The target is L-rhamnose mutarotase from an unclassified Spirochaetota bacterium.

Target sequence: MQRLALCYRAIPEKKAEYIKAHKEIWPEITRGLKEAGCHEMTIFLRGNNLFLYALIDDIEEFNRIRSRDPFYHKWNDWMNKLLEAPFDQEEAGAFAKMEEIWRFDAKELK

Starting binder sequence: SPPGEAVRKRLRNYLRFLRKKARGANRASVERAMRLLAQGKLEESEDALKPYAKRNKAVKDYLDVMFLI

Here is the predicted structure of the unmutated complex.
Amino acid sequence: MQRLALCYRAIPEKKAEYIKAHKEIWPEITRGLKEAGCHEMTIFLRGNNLFLYALIDDIEEFNRIRSRDPFYHKWNDWMNKLLEAPFDQEEAGAFAKMEEIWRFDAKELK
Amino acid sequence: SPPGEAVRKRLRNYLRFLRKKARGANRASVERAMRLLAQGKLEESEDALKPYAKRNKAVKDYLDVMFLI
């Protein structure tokens, strides 16, 4: 089980559309997430900054399944039009992915 | 046009960026990934980058997050 976190930005004028799209999420997207082994995905917003947290069985298998899902590709083509380009520079990939620096898990207390 | 243009465009731009920096075996991996992507072979293009990702955290982070958004 792997945890991933991203930070990225909405285009200010399209932020409301981004929020509405998630409020009215396509059933095919949520079904696809479950089938790809995602247990939790939450998006937080502050200003125009977005923070995504995901709990996934295995990120390589998740990516393999998502890359084959035509509903995800249609969704992502739309979402990409609403977001500033977080992945188009040198370390853009590294910039978008956040480092986990601390974790508390009450289940690890005995 | 077929779905997935955003993912393919992002990967293409990132590969062009990596090609400027990559040397030796890493550059060969990037160039193979570029040829595969130009043929429409998205999964194979990603697979061609995996040796580079094992040696470079930024490349691995990119591959890890490609399909999360």

All structures and binding outcomes here are in silico predictions, not measurements.

## Mutant 1: F67->E and L68->E

F67->E with L68->E may leave the binder about as potent as the parent, the best design so far. In the parent's tail, F67 lies against target N63, R66, S67 and Y72, and L68 against the hydrophobic target residues L4, L6 and F62. Neither glutamate keeps a steady contact. The binder also adopts a different pose, so the tie does not show that the original side chains are dispensable. The parent stays.

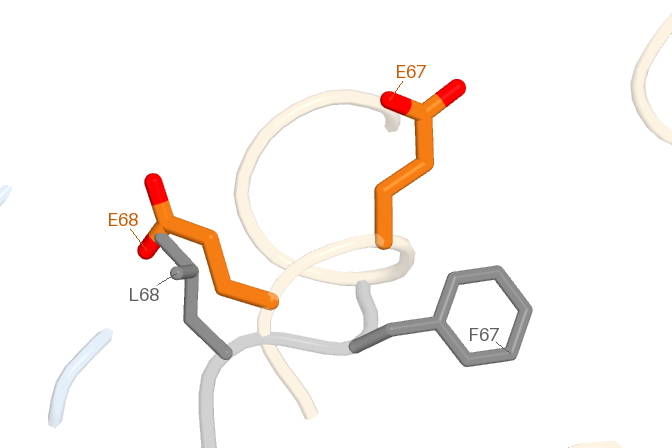
L68->E and F67->E with the old binder laid onto the new pose, old side chains gray and new ones orange; target residues, blue in close-ups, are too distant to be drawn. In every panel, a dashed line is a polar contact in that particular model; the discussion ignores those that don't recur across predictions.

## Mutant 2: K50->Y

In the model, K50->Y appears to compromise binding. Binder K50, in helix 3, sits near the like charge of target R64, whereas tyrosine rests against target E60. Removing a repulsion and adding a contact sounds helpful, so the contacts do not explain the loss.

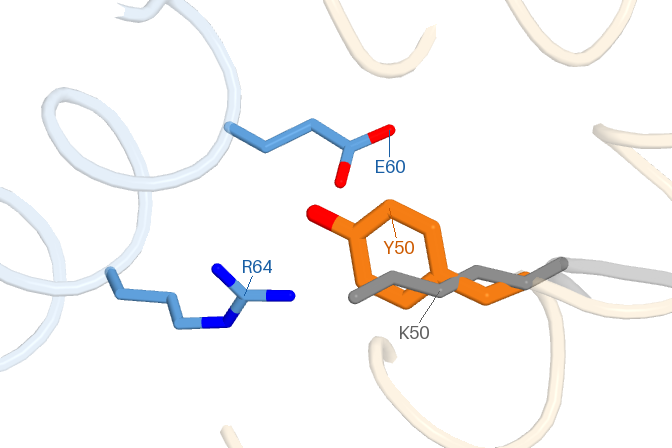
K50->Y with target E60 and R64.

## Mutant 3: A6->L and D61->M

The A6->L, D61->M variant looks like a far worse binder than the parent, with no reliable predicted pose. In the parent, A6 of helix 1 nestles against target D77 and N80 and hydrogen-bonds to D77 through its backbone, while D61 of helix 4 forms a salt bridge with target K97. Leucine may crowd the first site, and methionine cannot supply the charge for the second. Either could be responsible.

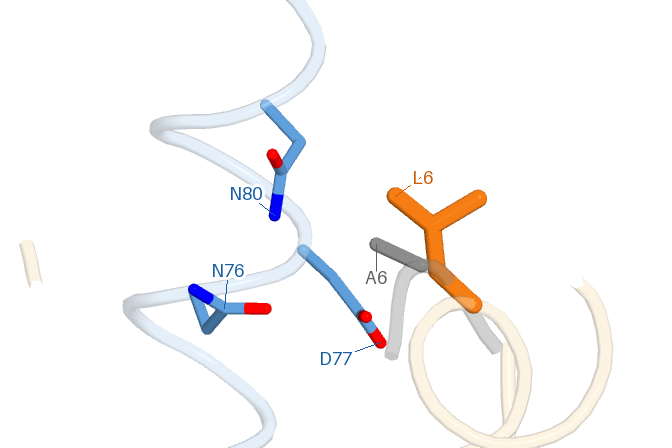
A6->L with target N76, D77 and N80.

## Mutant 4: P3->N and D64->W

P3->N with D64->W may render the binder less potent than the parent. Near the binder's N-terminus, P3 touches target H73 and K74, but asparagine retains only H73. In helix 4, tryptophan keeps D64's contact with target I59 and backbone hydrogen bond to target N63, but trades the K97 salt bridge for packing. The binder's tail also loses target R66 and L4, though it gains a backbone bond to Y72. The lost charge pair is one plausible cause among several.

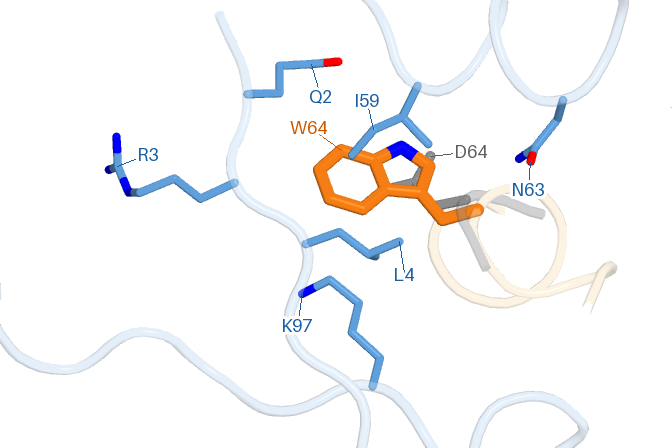
D64->W with target residues including I59, N63 and K97.

## Mutant 5: G4->N

G4->N is predicted to compromise binding severely. Binder G4 lies in the loop leading into helix 1, where its backbone hydrogen-bonds to target D77. With asparagine, the model finds no dependable pose. Glycine can approach a surface closely and adopt unusual backbone angles, and either property may be needed here.

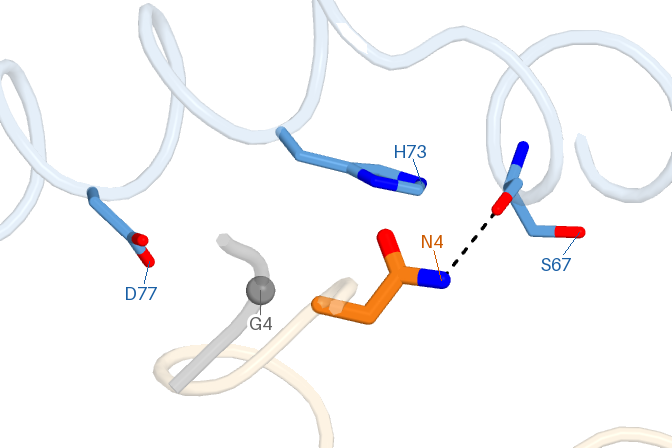
G4->N with target S67, H73 and D77.

## Mutant 6: R10->N

The R10->N variant looks like a better binder than the parent in the prediction. Binder R10, in helix 1, leans on target F87. Asparagine preserves that contact and adds a hydrogen bond to target N80. Its short amide can both donate and accept hydrogen bonds, which probably suits the neighboring target amide. This mutant becomes the parent.

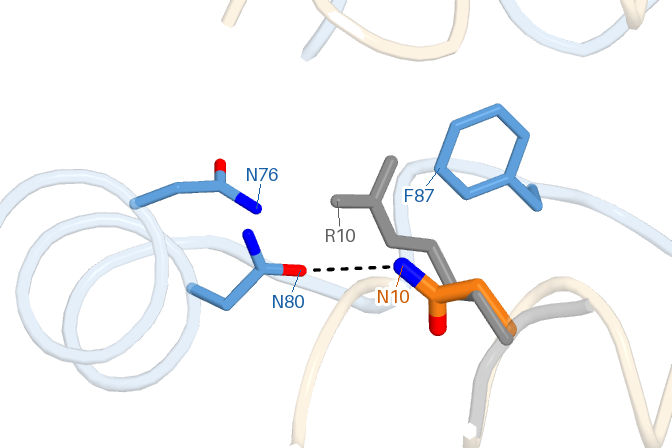
R10->N with target N76, N80 and F87.

## Mutant 7: E5->V

E5->V may make the binder less potent than its new parent. Both residues hydrogen-bond to target D77 through the backbone, so the contacts offer no explanation. One possibility lies within the binder: glutamate is favorable in the first turn of a helix, whereas beta-branched valine is a poor helix former.

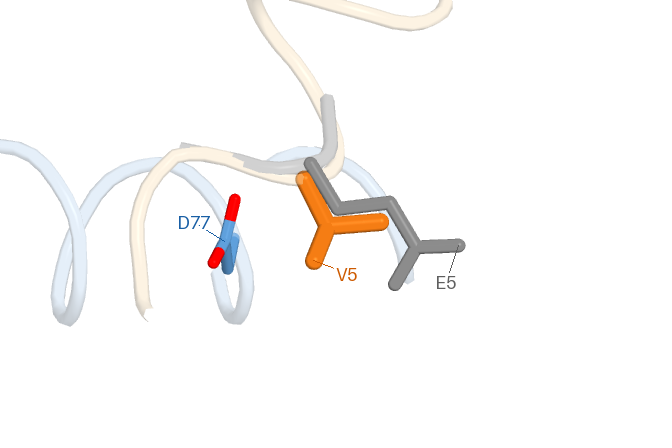
E5->V with target D77.

## Mutant 8: E46->V and D47->N

In the model, E46->V with D47->N appears to boost binding. In the parent's helix 3, E46 only grazes target S67 and D47 has no steady partner, and neither replacement holds a contact. However, binder K50 no longer sits close to the like charge of target R64. The gain may be indirect, through a small repositioning or the removal of two negative charges, and cannot be assigned to either substitution. Both join R10->N in the parent.

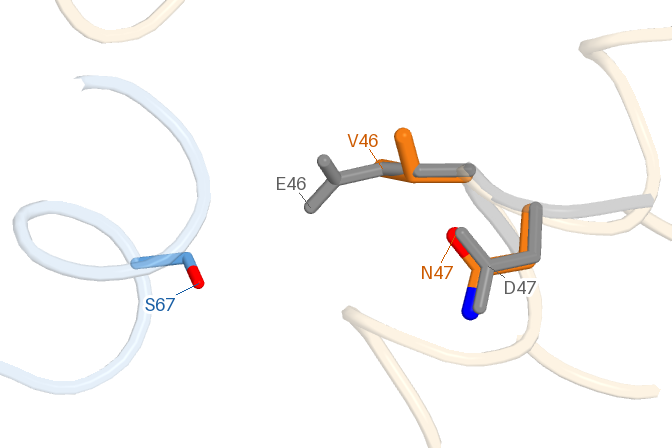
E46->V and D47->N with target S67.

## Mutant 9: G4->A and F67->Y

The G4->A, F67->Y variant looks like a worse binder than the parent in the prediction. Tyrosine keeps all of binder F67's contacts, including backbone bonds to target R66 and Y72, and also reaches target H73. Alanine touches H73 too, but loses G4's bond to target D77. Binder P3 leaves target H73 and K74, and binder E5 comes near D77's like charge. The disturbed N-terminus points toward G4->A, although tyrosine is not tested alone.

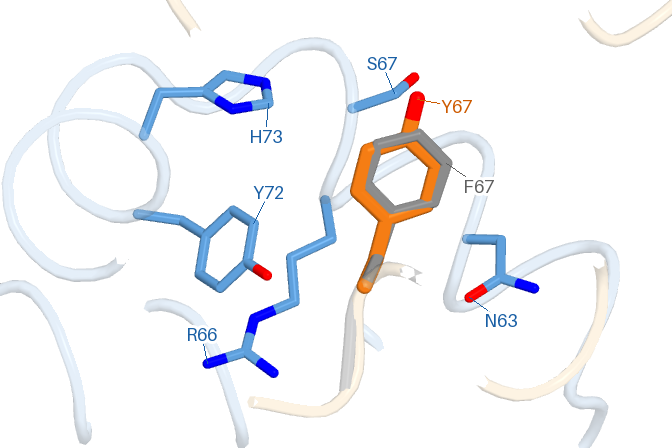
F67->Y with target N63, R66, S67, Y72 and H73.

## Mutant 10: D61->K and I69->L

D61->K with I69->L may render the binder less potent than the parent. Lysine still touches target K97, but puts a positive charge where a salt bridge was. At the binder's C-terminus, leucine keeps I69's contacts with target L6 and Y8 but misses F87. Both lost charge pairing and an altered hydrophobic fit could contribute.

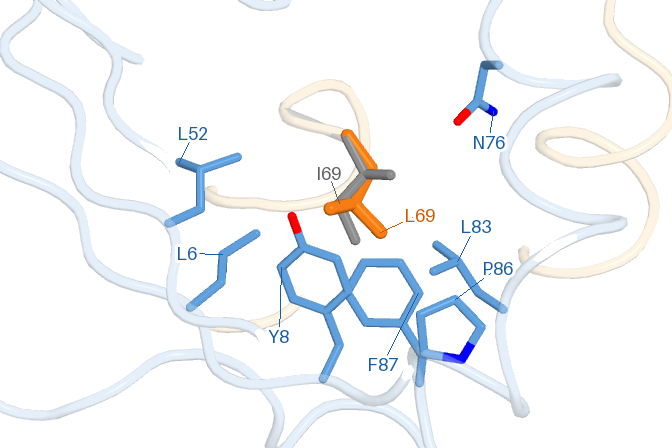
I69->L with target residues including L6, Y8 and F87.

## Mutant 11: D61->L and L68->F

D61->L with L68->F is predicted to compromise binding heavily. Leucine at binder position 61 touches target K97 without a salt bridge. The parent's L68 sits among target L4, L6, M41, L52 and F62, and phenylalanine exchanges L52 for I56. Meanwhile, binder Y62 loses target F87 and binder I69 loses target L6. The ring may displace its neighbors, compounding the loss of the charge pair.

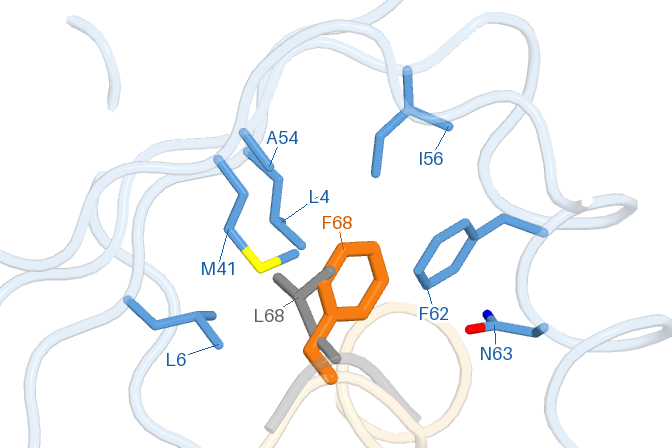
L68->F with target residues including L4, L6, M41, I56 and F62.

## Mutant 12: K50->H

The K50->H variant looks like a worse binder than the parent in the model. Lysine and histidine alike only brush target E60, though binder D64 loses its backbone bond to target N63. As with tyrosine, the local contacts explain little. Lysine's charge or helix-forming tendency may help the binder in ways that neither ring can.

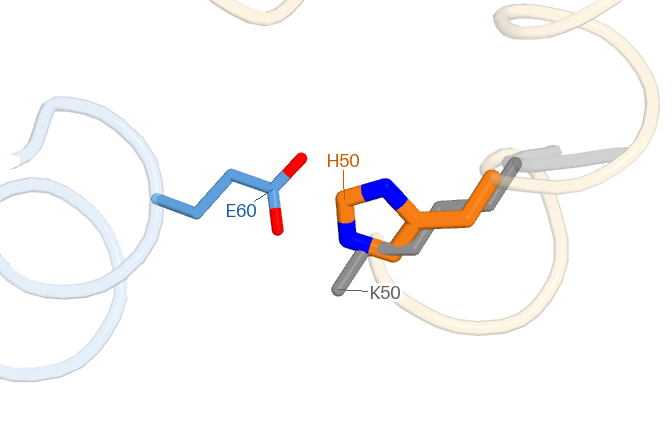
K50->H with target E60.

## Mutant 13: N10->S and E43->Q

N10->S with E43->Q may leave the binder less potent than the parent. Serine, shorter than asparagine, loses the hydrogen bond to target N80 and scarcely reaches F87. In binder helix 3, neutral glutamine gives up E43's salt bridge with target R68 and only skims target R64 and S67. Each conservative change removes a specific polar interaction, so both may matter.

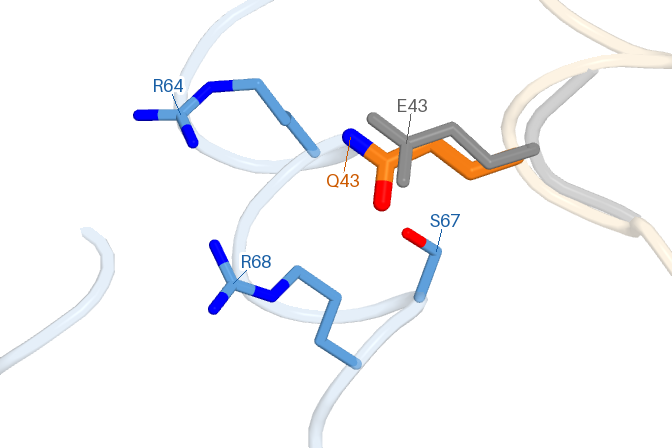
E43->Q with target R64, S67 and R68.

## Mutant 14: G4->I

In the model, G4->I appears to compromise binding. Isoleucine finds no steady partner, and the backbone bonds from binder positions 4 and 5 to target D77 disappear, as do P3's contacts. New contacts from binder E5 to target H73 and binder V7 to target Y72 apparently do not compensate. Together with the asparagine and alanine mutants, this suggests that the loop needs glycine to sit against D77.

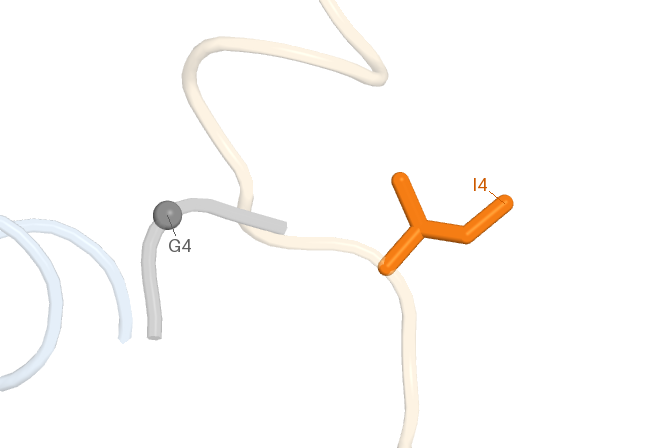
G4->I with the old binder laid onto the new pose and no target residue near enough to be drawn.

## Mutant 15: V7->I and N10->R

The V7->I, N10->R variant looks like neither a better nor a worse binder than the parent in the prediction. In helix 1, isoleucine replaces V7's packing on target H73 with glancing contacts. Arginine now hydrogen-bonds to target N80, unlike in the starting design, but misses F87. Binder Y14 gains target G93, while binder F17 and Y62 lose target Q89 and F87, respectively. The tie suggests that the N80 bond matters more than which residue supplies it, though V7->I complicates the comparison. The parent stays.

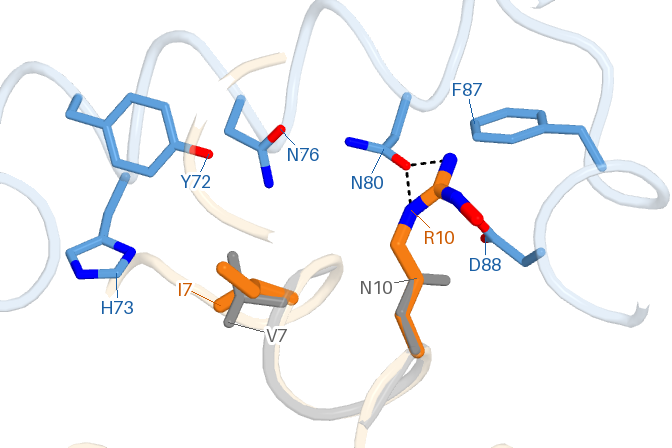
N10->R and V7->I with target residues including H73, N80 and F87.

## Mutant 16: V7->F and I69->F

V7->F with I69->F may render the binder much less potent than the parent. Binder F7 loses V7's contact with target H73 and only brushes N76 and D77. Binder F69 keeps target L6 and gains a backbone bond to Y72, but loses Y8 and F87. The backbone bond from binder D64 to target N63 also goes. Either ring could be too bulky for its site.

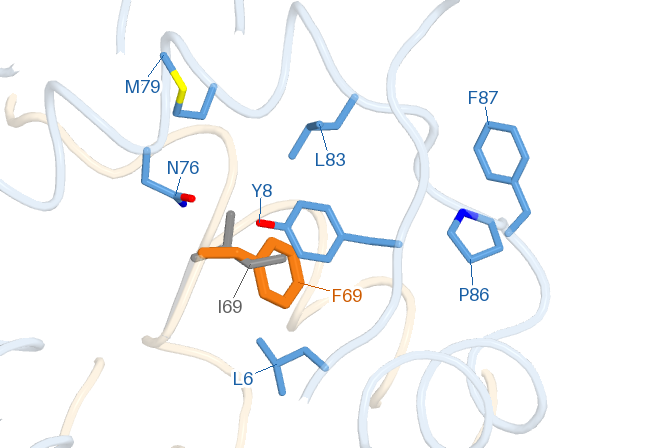
I69->F with target residues including L6, Y8 and F87.

## Mutant 17: N13->K

N13->K is predicted to be roughly neutral. Binder N13, in helix 1, has no steady target partner. Lysine reaches target D88, but forms no salt bridge despite the opposite charges. A flexible side chain at the rim of an interface may simply contribute little. The substitution is not kept.

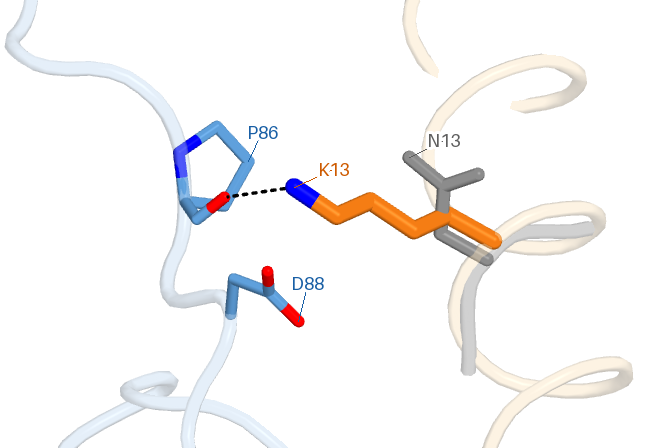
N13->K with target P86 and D88.

## Mutant 18: V7->F

The V7->F variant looks like a far worse binder than the parent in the model. Phenylalanine contacts target Y72, H73 and N76, where valine packs only against H73, yet more contact need not mean a better fit. The ring may hold helix 1 in a poorer position. This substitution alone could account for the large drop in mutant 16, leaving the effect of I69->F unresolved.

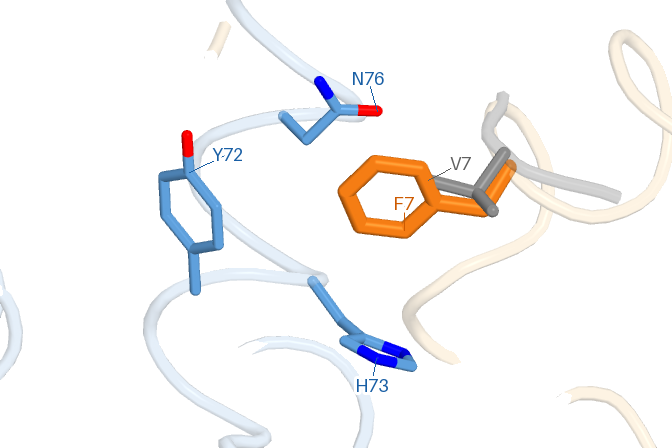
V7->F with target Y72, H73 and N76.

## Mutant 19: A6->D and L68->F

A6->D with L68->F may render the binder far less potent than the parent. Aspartate keeps A6's contacts but places a negative charge beside target D77, and binder N10 loses its bond to target N80. Phenylalanine again exchanges target L52 for I56, with binder Y62 and I69 losing target F87 and L6. That repeated pattern suggests that the ring disturbs the packing, but its cost cannot be separated from the likely repulsion at position 6.

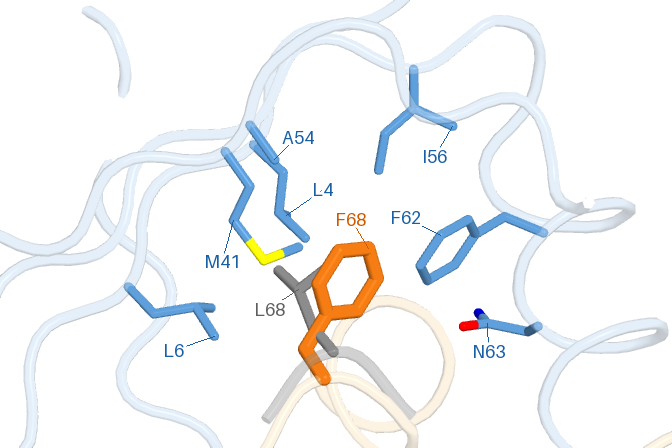
L68->F with target residues including L4, L6, M41, I56 and F62.

## What the predictions favor

The best design is mutant 8, which carries R10->N, E46->V and D47->N and is predicted to bind far better than the starting design, with a confidently modelled interface.

Final binder sequence: SPPGEAVRKNLRNYLRFLRKKARGANRASVERAMRLLAQGKLEESVNALKPYAKRNKAVKDYLDVMFLI

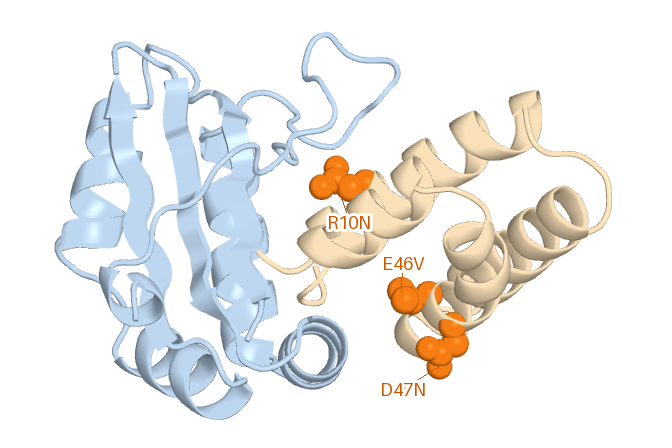
The final complex, with the target pale blue, the binder pale orange and side chains that differ from the start as orange spheres.

Along the target helix bearing H73, D77 and N80, the predictions favor a close fit. Binder positions 4 to 6 hydrogen-bond to D77 through the backbone, with glycine preferred at 4, glutamate over valine at 5 and, tentatively, alanine at 6. Position 7 suits a compact aliphatic residue, and position 10 a side chain that bonds to target N80, with asparagine also touching F87.

At the other end, binder V65, L68 and I69 cover the hydrophobic target strands around L6, while F67 lies against target N63, R66, S67 and Y72. Acidic binder residues pair with the surrounding positive charges: D61 and D64 with target K97, and E43 with target R68. These tail and acidic positions are varied only in double mutants, so their individual importance is less certain. In helix 3, the predictions favor keeping K50 and using the neutral V46 and N47 pair.

They disfavor replacing G4, putting phenylalanine at 7 and, less certainly, placing bulk or negative charge at 6, enlarging L68 or giving up the salt bridges.